# Tuning a nanobody against a Saccharibacteria mobilization protein

The target was a mobilization protein from Candidatus Saccharibacteria, possibly a single domain of it. The nanobody's site was almost entirely helical, with exposed nonpolar side chains set among charged ones.

Target sequence: MSENSEIAVLKANYRETNRSIKEAKAKHDLIRAEYDATIKRHSAFYGPIERLRIQLAAENLKSKPHRNLIATLNRELDSLLKEQGIVKSEIENLMRKKNRAFSEIQTQRTKLKKLDEKIRSKSGDLEPYKKPRKFNF

Starting nanobody: QLQLVETGGGLVKPGGSLRLSCVVSGFTVGDYDMAWVRQAPGKELEWVSSINQDDGGTYYEDSVKGRFTISTDNAKNTLYLQMSSLKPEDTAVYYCARAEPGSRKKFYWGQGTQVTVSS

Residues are numbered sequentially along each chain, not by an antibody scheme. All structures and binding effects below were computed, so they are plausible estimates rather than measurements.

In the first working design, binder CDR2 residues S50, N52 and Y59 gathered around target Y46. Binder framework residues V37 and W47 met target I54, as did F107 from CDR3. Binder E44, E61 and R104 formed salt bridges with target K62, R51 and D78, respectively.

## Step 1: F107→E

F107→E gave a far poorer predicted binder. The phenylalanine had rested against target R53, I54 and A57, while the variant could not be placed reliably. Glutamate might pair with arginine, but a charge probably suited the two nonpolar neighbours badly.

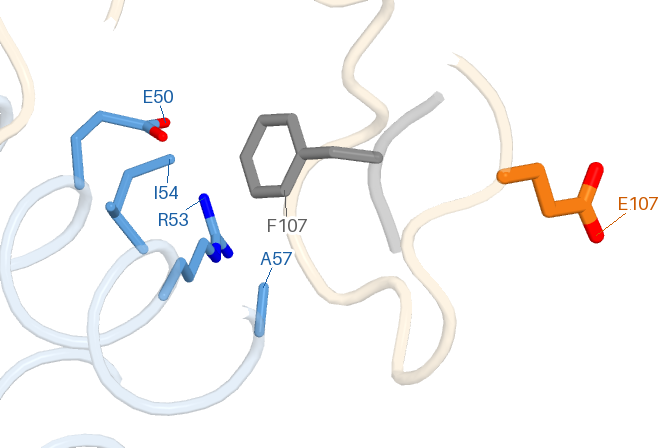
F107→E overlaid on the earlier pose near target E50, R53, I54 and A57, with the old side chain gray, the new one orange and target residues blue. Throughout, dashed lines are the polar contacts of just the one model drawn; the description keeps to bonds found in a majority of the models.

## Step 2: Y59→K + G102→P

With Y59→K + G102→P, the modelled interaction became much weaker and its geometry uncertain. Lysine removed a ring that had lain against target Y46. Binder G102 had no consistent contact, though proline could have constrained CDR3, so either swap may have been responsible.

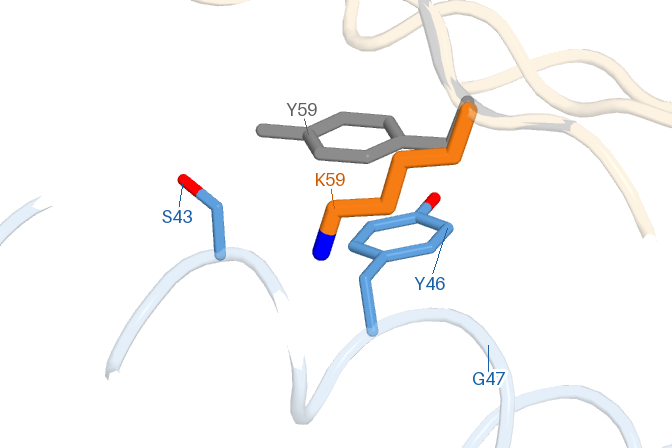
Y59→K overlaid on the earlier pose beside target S43, Y46 and G47.

## Step 3: S50→K + N52→G

S50→K + N52→G was predicted to bind far more weakly. Both original residues had touched target Y46, and no dependable arrangement emerged without them. The long lysine may have crowded that spot, while glycine left no side chain to offer.

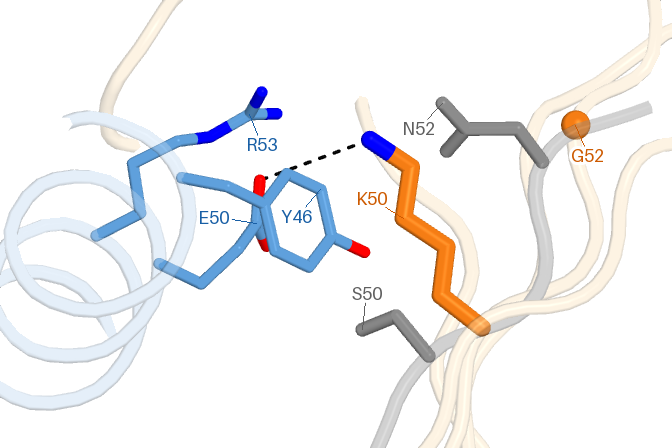
S50→K + N52→G with target Y46, E50 and R53.

## Step 4: F107→Q

F107→Q was far inferior by the score, and its placement was unclear. Because glutamine is neutral, charge alone was unlikely to explain step 1. Losing the broad ring over target R53, I54 and A57 was the likelier shared cause.

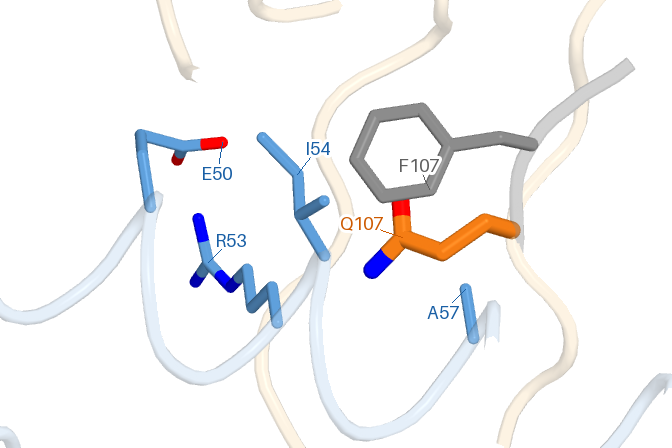
F107→Q near target E50, R53, I54 and A57.

## Step 5: S50→K + Y59→W

The pair S50→K + Y59→W was predicted to bind much worse. Both swaps enlarged side chains next to target Y46, so crowding was plausible, but the modelled complex was too uncertain to show it.

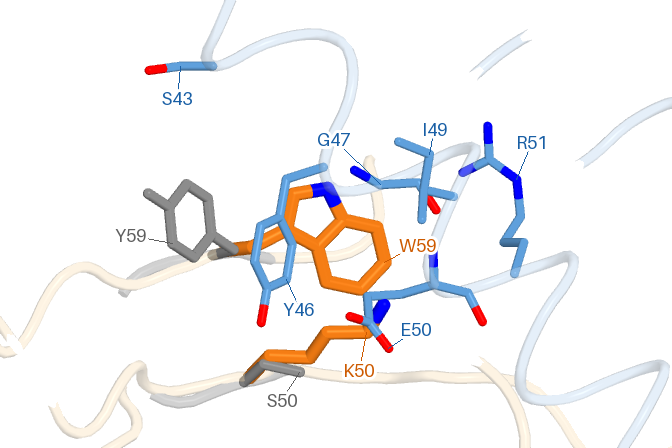
S50→K + Y59→W superimposed on the earlier pose, with target residues including S43, Y46 and E50.

## Step 6: Y59→L + S103→Y

Y59→L + S103→Y greatly weakened the modelled interaction, leaving no trustworthy contacts. Leucine lacked the flat ring that had met target Y46. Binder S103 had made a backbone hydrogen bond with target R53, which a bulky tyrosine might have disturbed indirectly.

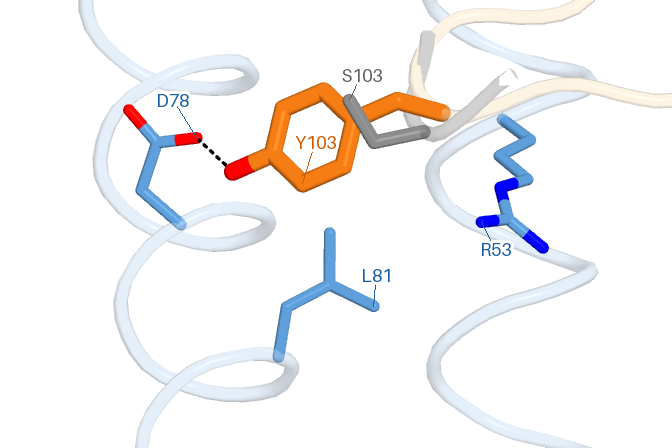
S103→Y beside target R53, D78 and L81.

## Step 7: R104→Q

R104→Q was a poorer predicted binder, with no well-defined position on the target. Arginine had hydrogen-bonded to target N74, leaned on L77 and paired with D78. The shorter, uncharged glutamine could not supply that salt bridge, which probably contributed to the decline.

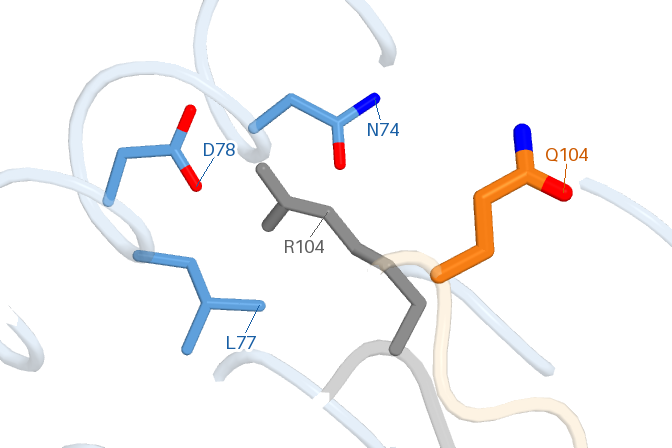
R104→Q with target N74, L77 and D78.

## Step 8: K105→Q + F107→E

K105→Q + F107→E was much inferior by the score and yielded no credible binding geometry. Binder K105 had only grazed target R53. Glutamate at 107 had already been costly alone, so this step said little about position 105.

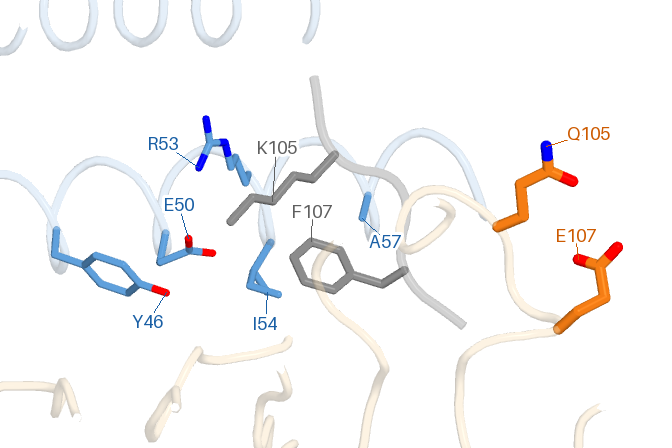
K105→Q + F107→E laid over the earlier pose near target E50, R53, I54 and A57.

## Step 9: N52→I + F107→D

N52→I + F107→D was predicted to bind worse. Aspartate removed the ring from the target's I54 patch, yet the drop was smaller than with glutamate or glutamine. Isoleucine near target Y46 might have compensated, though the variant's contacts could not be resolved.

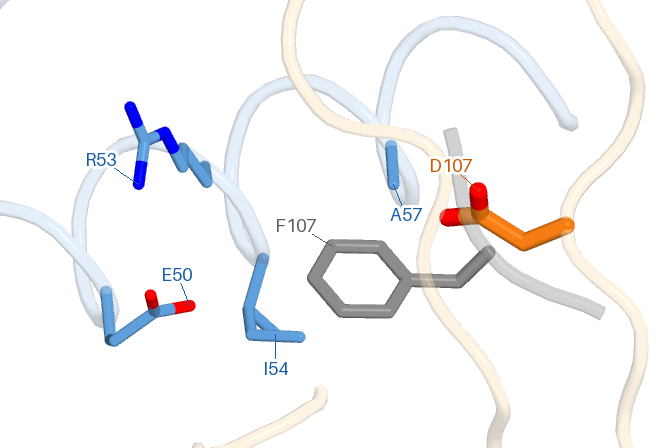
F107→D overlaid on the earlier pose with target E50, R53, I54 and A57.

## Step 10: Y59→W + F107→W

Y59→W + F107→W made a much poorer predicted binder, and the starting nanobody remained the working design. Both positions stayed aromatic, but no convincing complex formed in the model. Tryptophan may have been too large beside target Y46, target I54 or both.

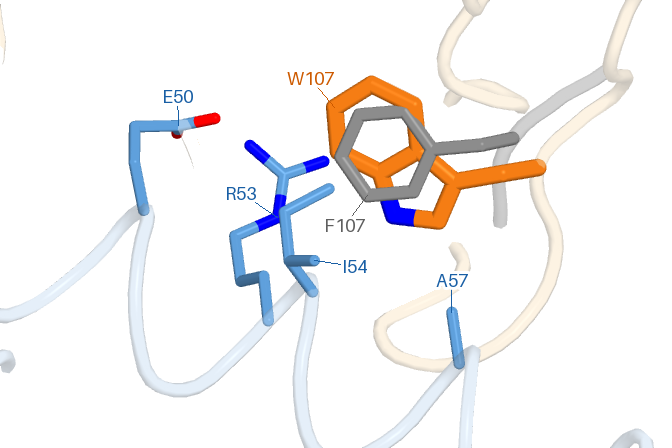
F107→W next to target E50, R53, I54 and A57.

## Step 11: N52→I + F107→Y

N52→I + F107→Y was predicted to bind far more tightly and became the working design. Tyrosine preserved the ring contacts with target R53, I54 and A57. Isoleucine still touched target Y46 and also reached E50, while binder S50 left Y46 to lie against E50 and hydrogen-bond with it.

A snugger fit around CDR2 would agree with the milder loss in step 9, but neither swap was tested alone, so the credit belonged to the pair.

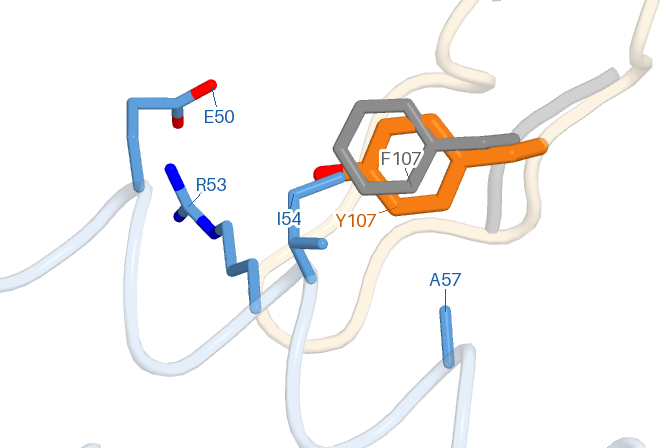
F107→Y next to target E50, R53, I54 and A57.

## Step 12: Y59→M

After Y59→M, the modelled interaction was much weaker. Tyrosine had covered target S43 and Y46, whereas methionine left the nanobody's placement in doubt. This single swap suggested that a flexible nonpolar chain could not stand in for the rigid ring.

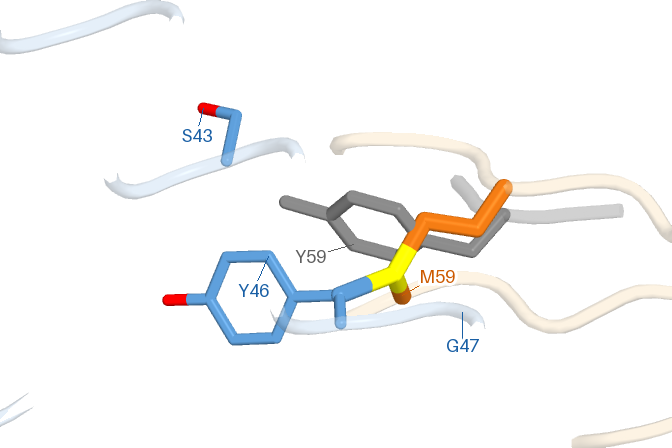
Y59→M with target S43, Y46 and G47.

## Step 13: S50→Y + R104→K

S50→Y + R104→K was predicted to bind far worse, with no reliable fit. Tyrosine probably overfilled the space where serine had bonded to target E50. Lysine kept the positive charge but may have been unable to engage target N74 and D78 together, as arginine had.

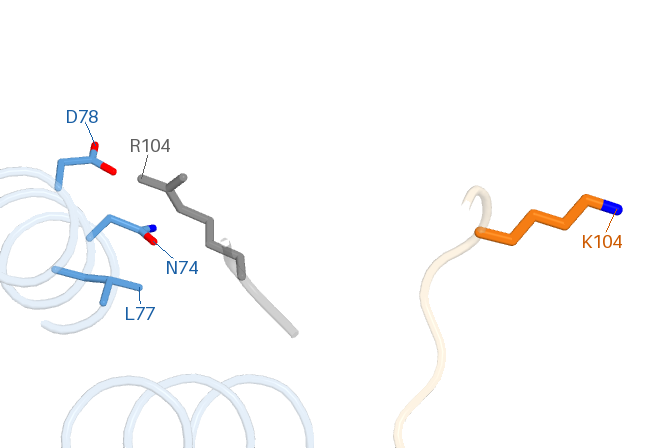
R104→K superimposed on the earlier pose near target N74, L77 and D78.

## Step 14: K105→S

K105→S gave a better predicted binder and was carried into the working design. Lysine had formed a salt bridge with target E50 but also pressed against the like-charged R53. Serine instead touched target L56 and A57 and hydrogen-bonded to N60.

Target R53 then gained a salt bridge with binder D33 and a backbone hydrogen bond with binder R104. Removing the nearby positive charge plausibly freed it for these partners.

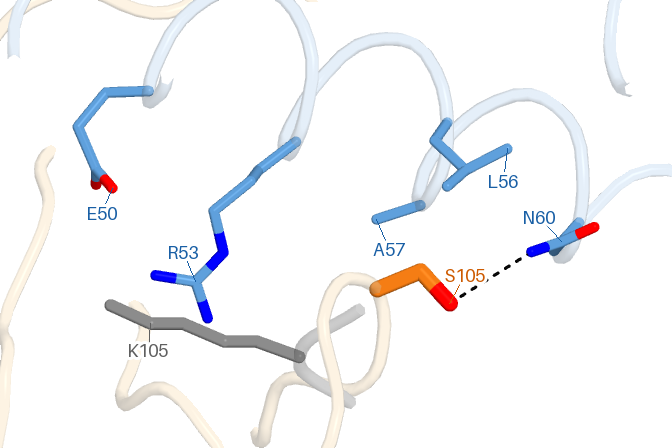
K105→S among target E50, R53, L56, A57 and N60.

## Step 15: D55→M

D55→M left predicted binding about the same and was not kept. Aspartate's contacts with target S43 and Y46 gave way to methionine's with H42 and I91. Binder D54 also lost target Y46, and binder D33 lost its bridge to target R53, so gains and losses apparently cancelled.

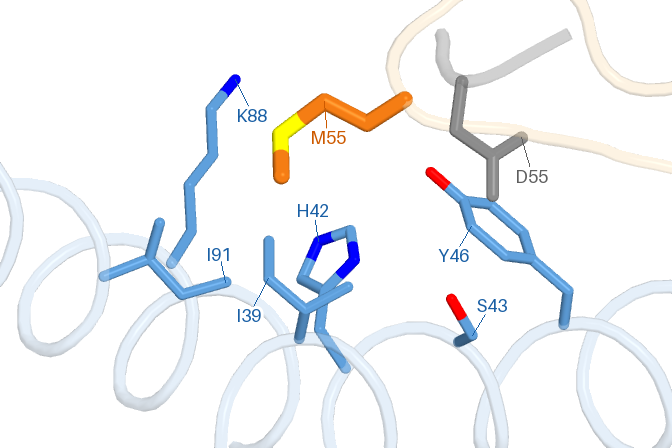
D55→M with target residues including H42, S43, Y46 and I91.

## Step 16: S105→F

S105→F was roughly level by the score, so serine stayed. The ring lay against target L56, A57 and N60 without serine's hydrogen bond. Its extra surface may have offset that loss.

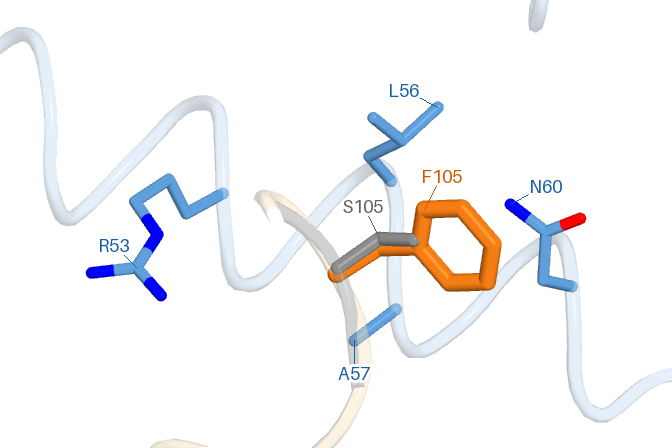
S105→F beside target R53, L56, A57 and N60.

## Step 17: S105→D

S105→D left the modelled interaction essentially unchanged and was set aside. Aspartate retained the bond to target N60 and the contact with L56, though not A57. With three dissimilar residues performing alike, the gain in step 14 probably came mainly from removing lysine.

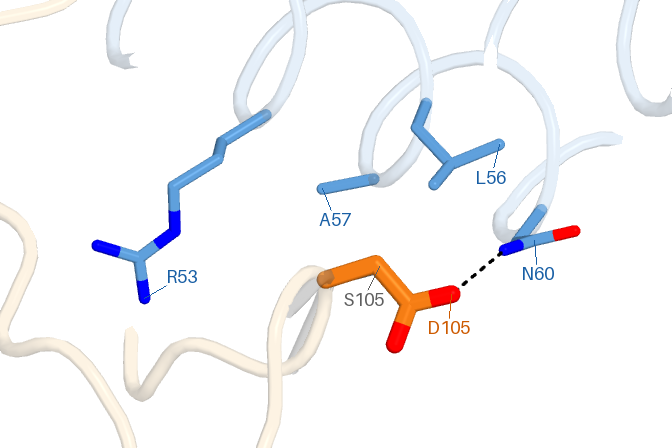
S105→D near target R53, L56, A57 and N60.

## Step 18: S50→T + Y59→F

S50→T + Y59→F was predicted to bind more weakly and was dropped. Threonine still bonded to target E50, and phenylalanine still met target S43 and Y46. The losses lay elsewhere: binder D33, W47 and I52 parted from target R53, R51 and E50, respectively. The added methyl, the missing hydroxyl or both may have shifted the fit.

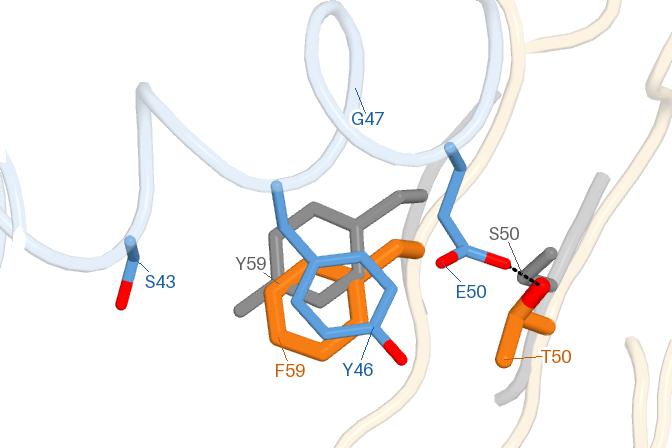
S50→T + Y59→F with target S43, Y46, G47 and E50.

## The resulting design: N52→I + K105→S + F107→Y

The best variant in the series was the working design from step 14. It was far superior to the start by the score, although its interface was predicted with only moderate confidence. In its modelled complex, binder Y107 also hydrogen-bonded to target R53.

Final nanobody: QLQLVETGGGLVKPGGSLRLSCVVSGFTVGDYDMAWVRQAPGKELEWVSSIIQDDGGTYYEDSVKGRFTISTDNAKNTLYLQMSSLKPEDTAVYYCARAEPGSRSKYYWGQGTQVTVSS

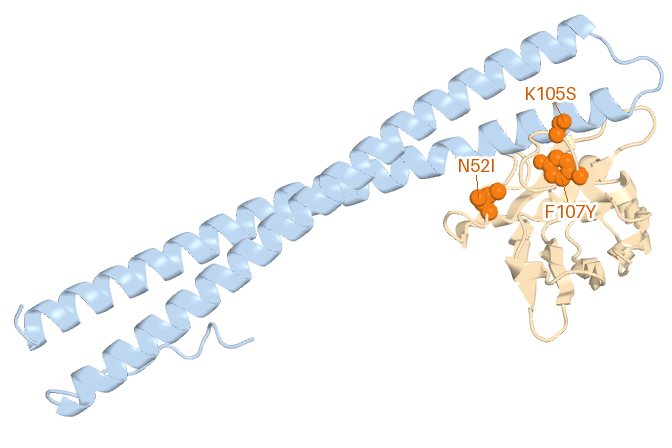
The whole final complex, with the target pale blue, the binder pale orange and the side chains that differ from the start as orange spheres.

## What this target wants from a binder

In CDR3, the predictions favored tyrosine or phenylalanine at binder position 107, covering target R53, I54 and A57, and arginine at 104, reaching target N74 and D78. Binder position 105 accepted serine, phenylalanine or aspartate in place of lysine.

In CDR2, they favored tyrosine at 59 against target Y46, a small hydrogen-bonding serine at 50 facing target E50, and isoleucine at 52 in combination with Y107. The binder's framework residues V37, L45, W47 and W109 supplied further packing but were never varied.

The predictions argued against acidic or amide side chains at binder position 107, losing the ring at 59, glutamine at 104, and a positive charge at 105 beside target R53. Bulky residues at 50 and tryptophan at 59 or 107 also looked unfavorable, though that evidence came only from paired swaps.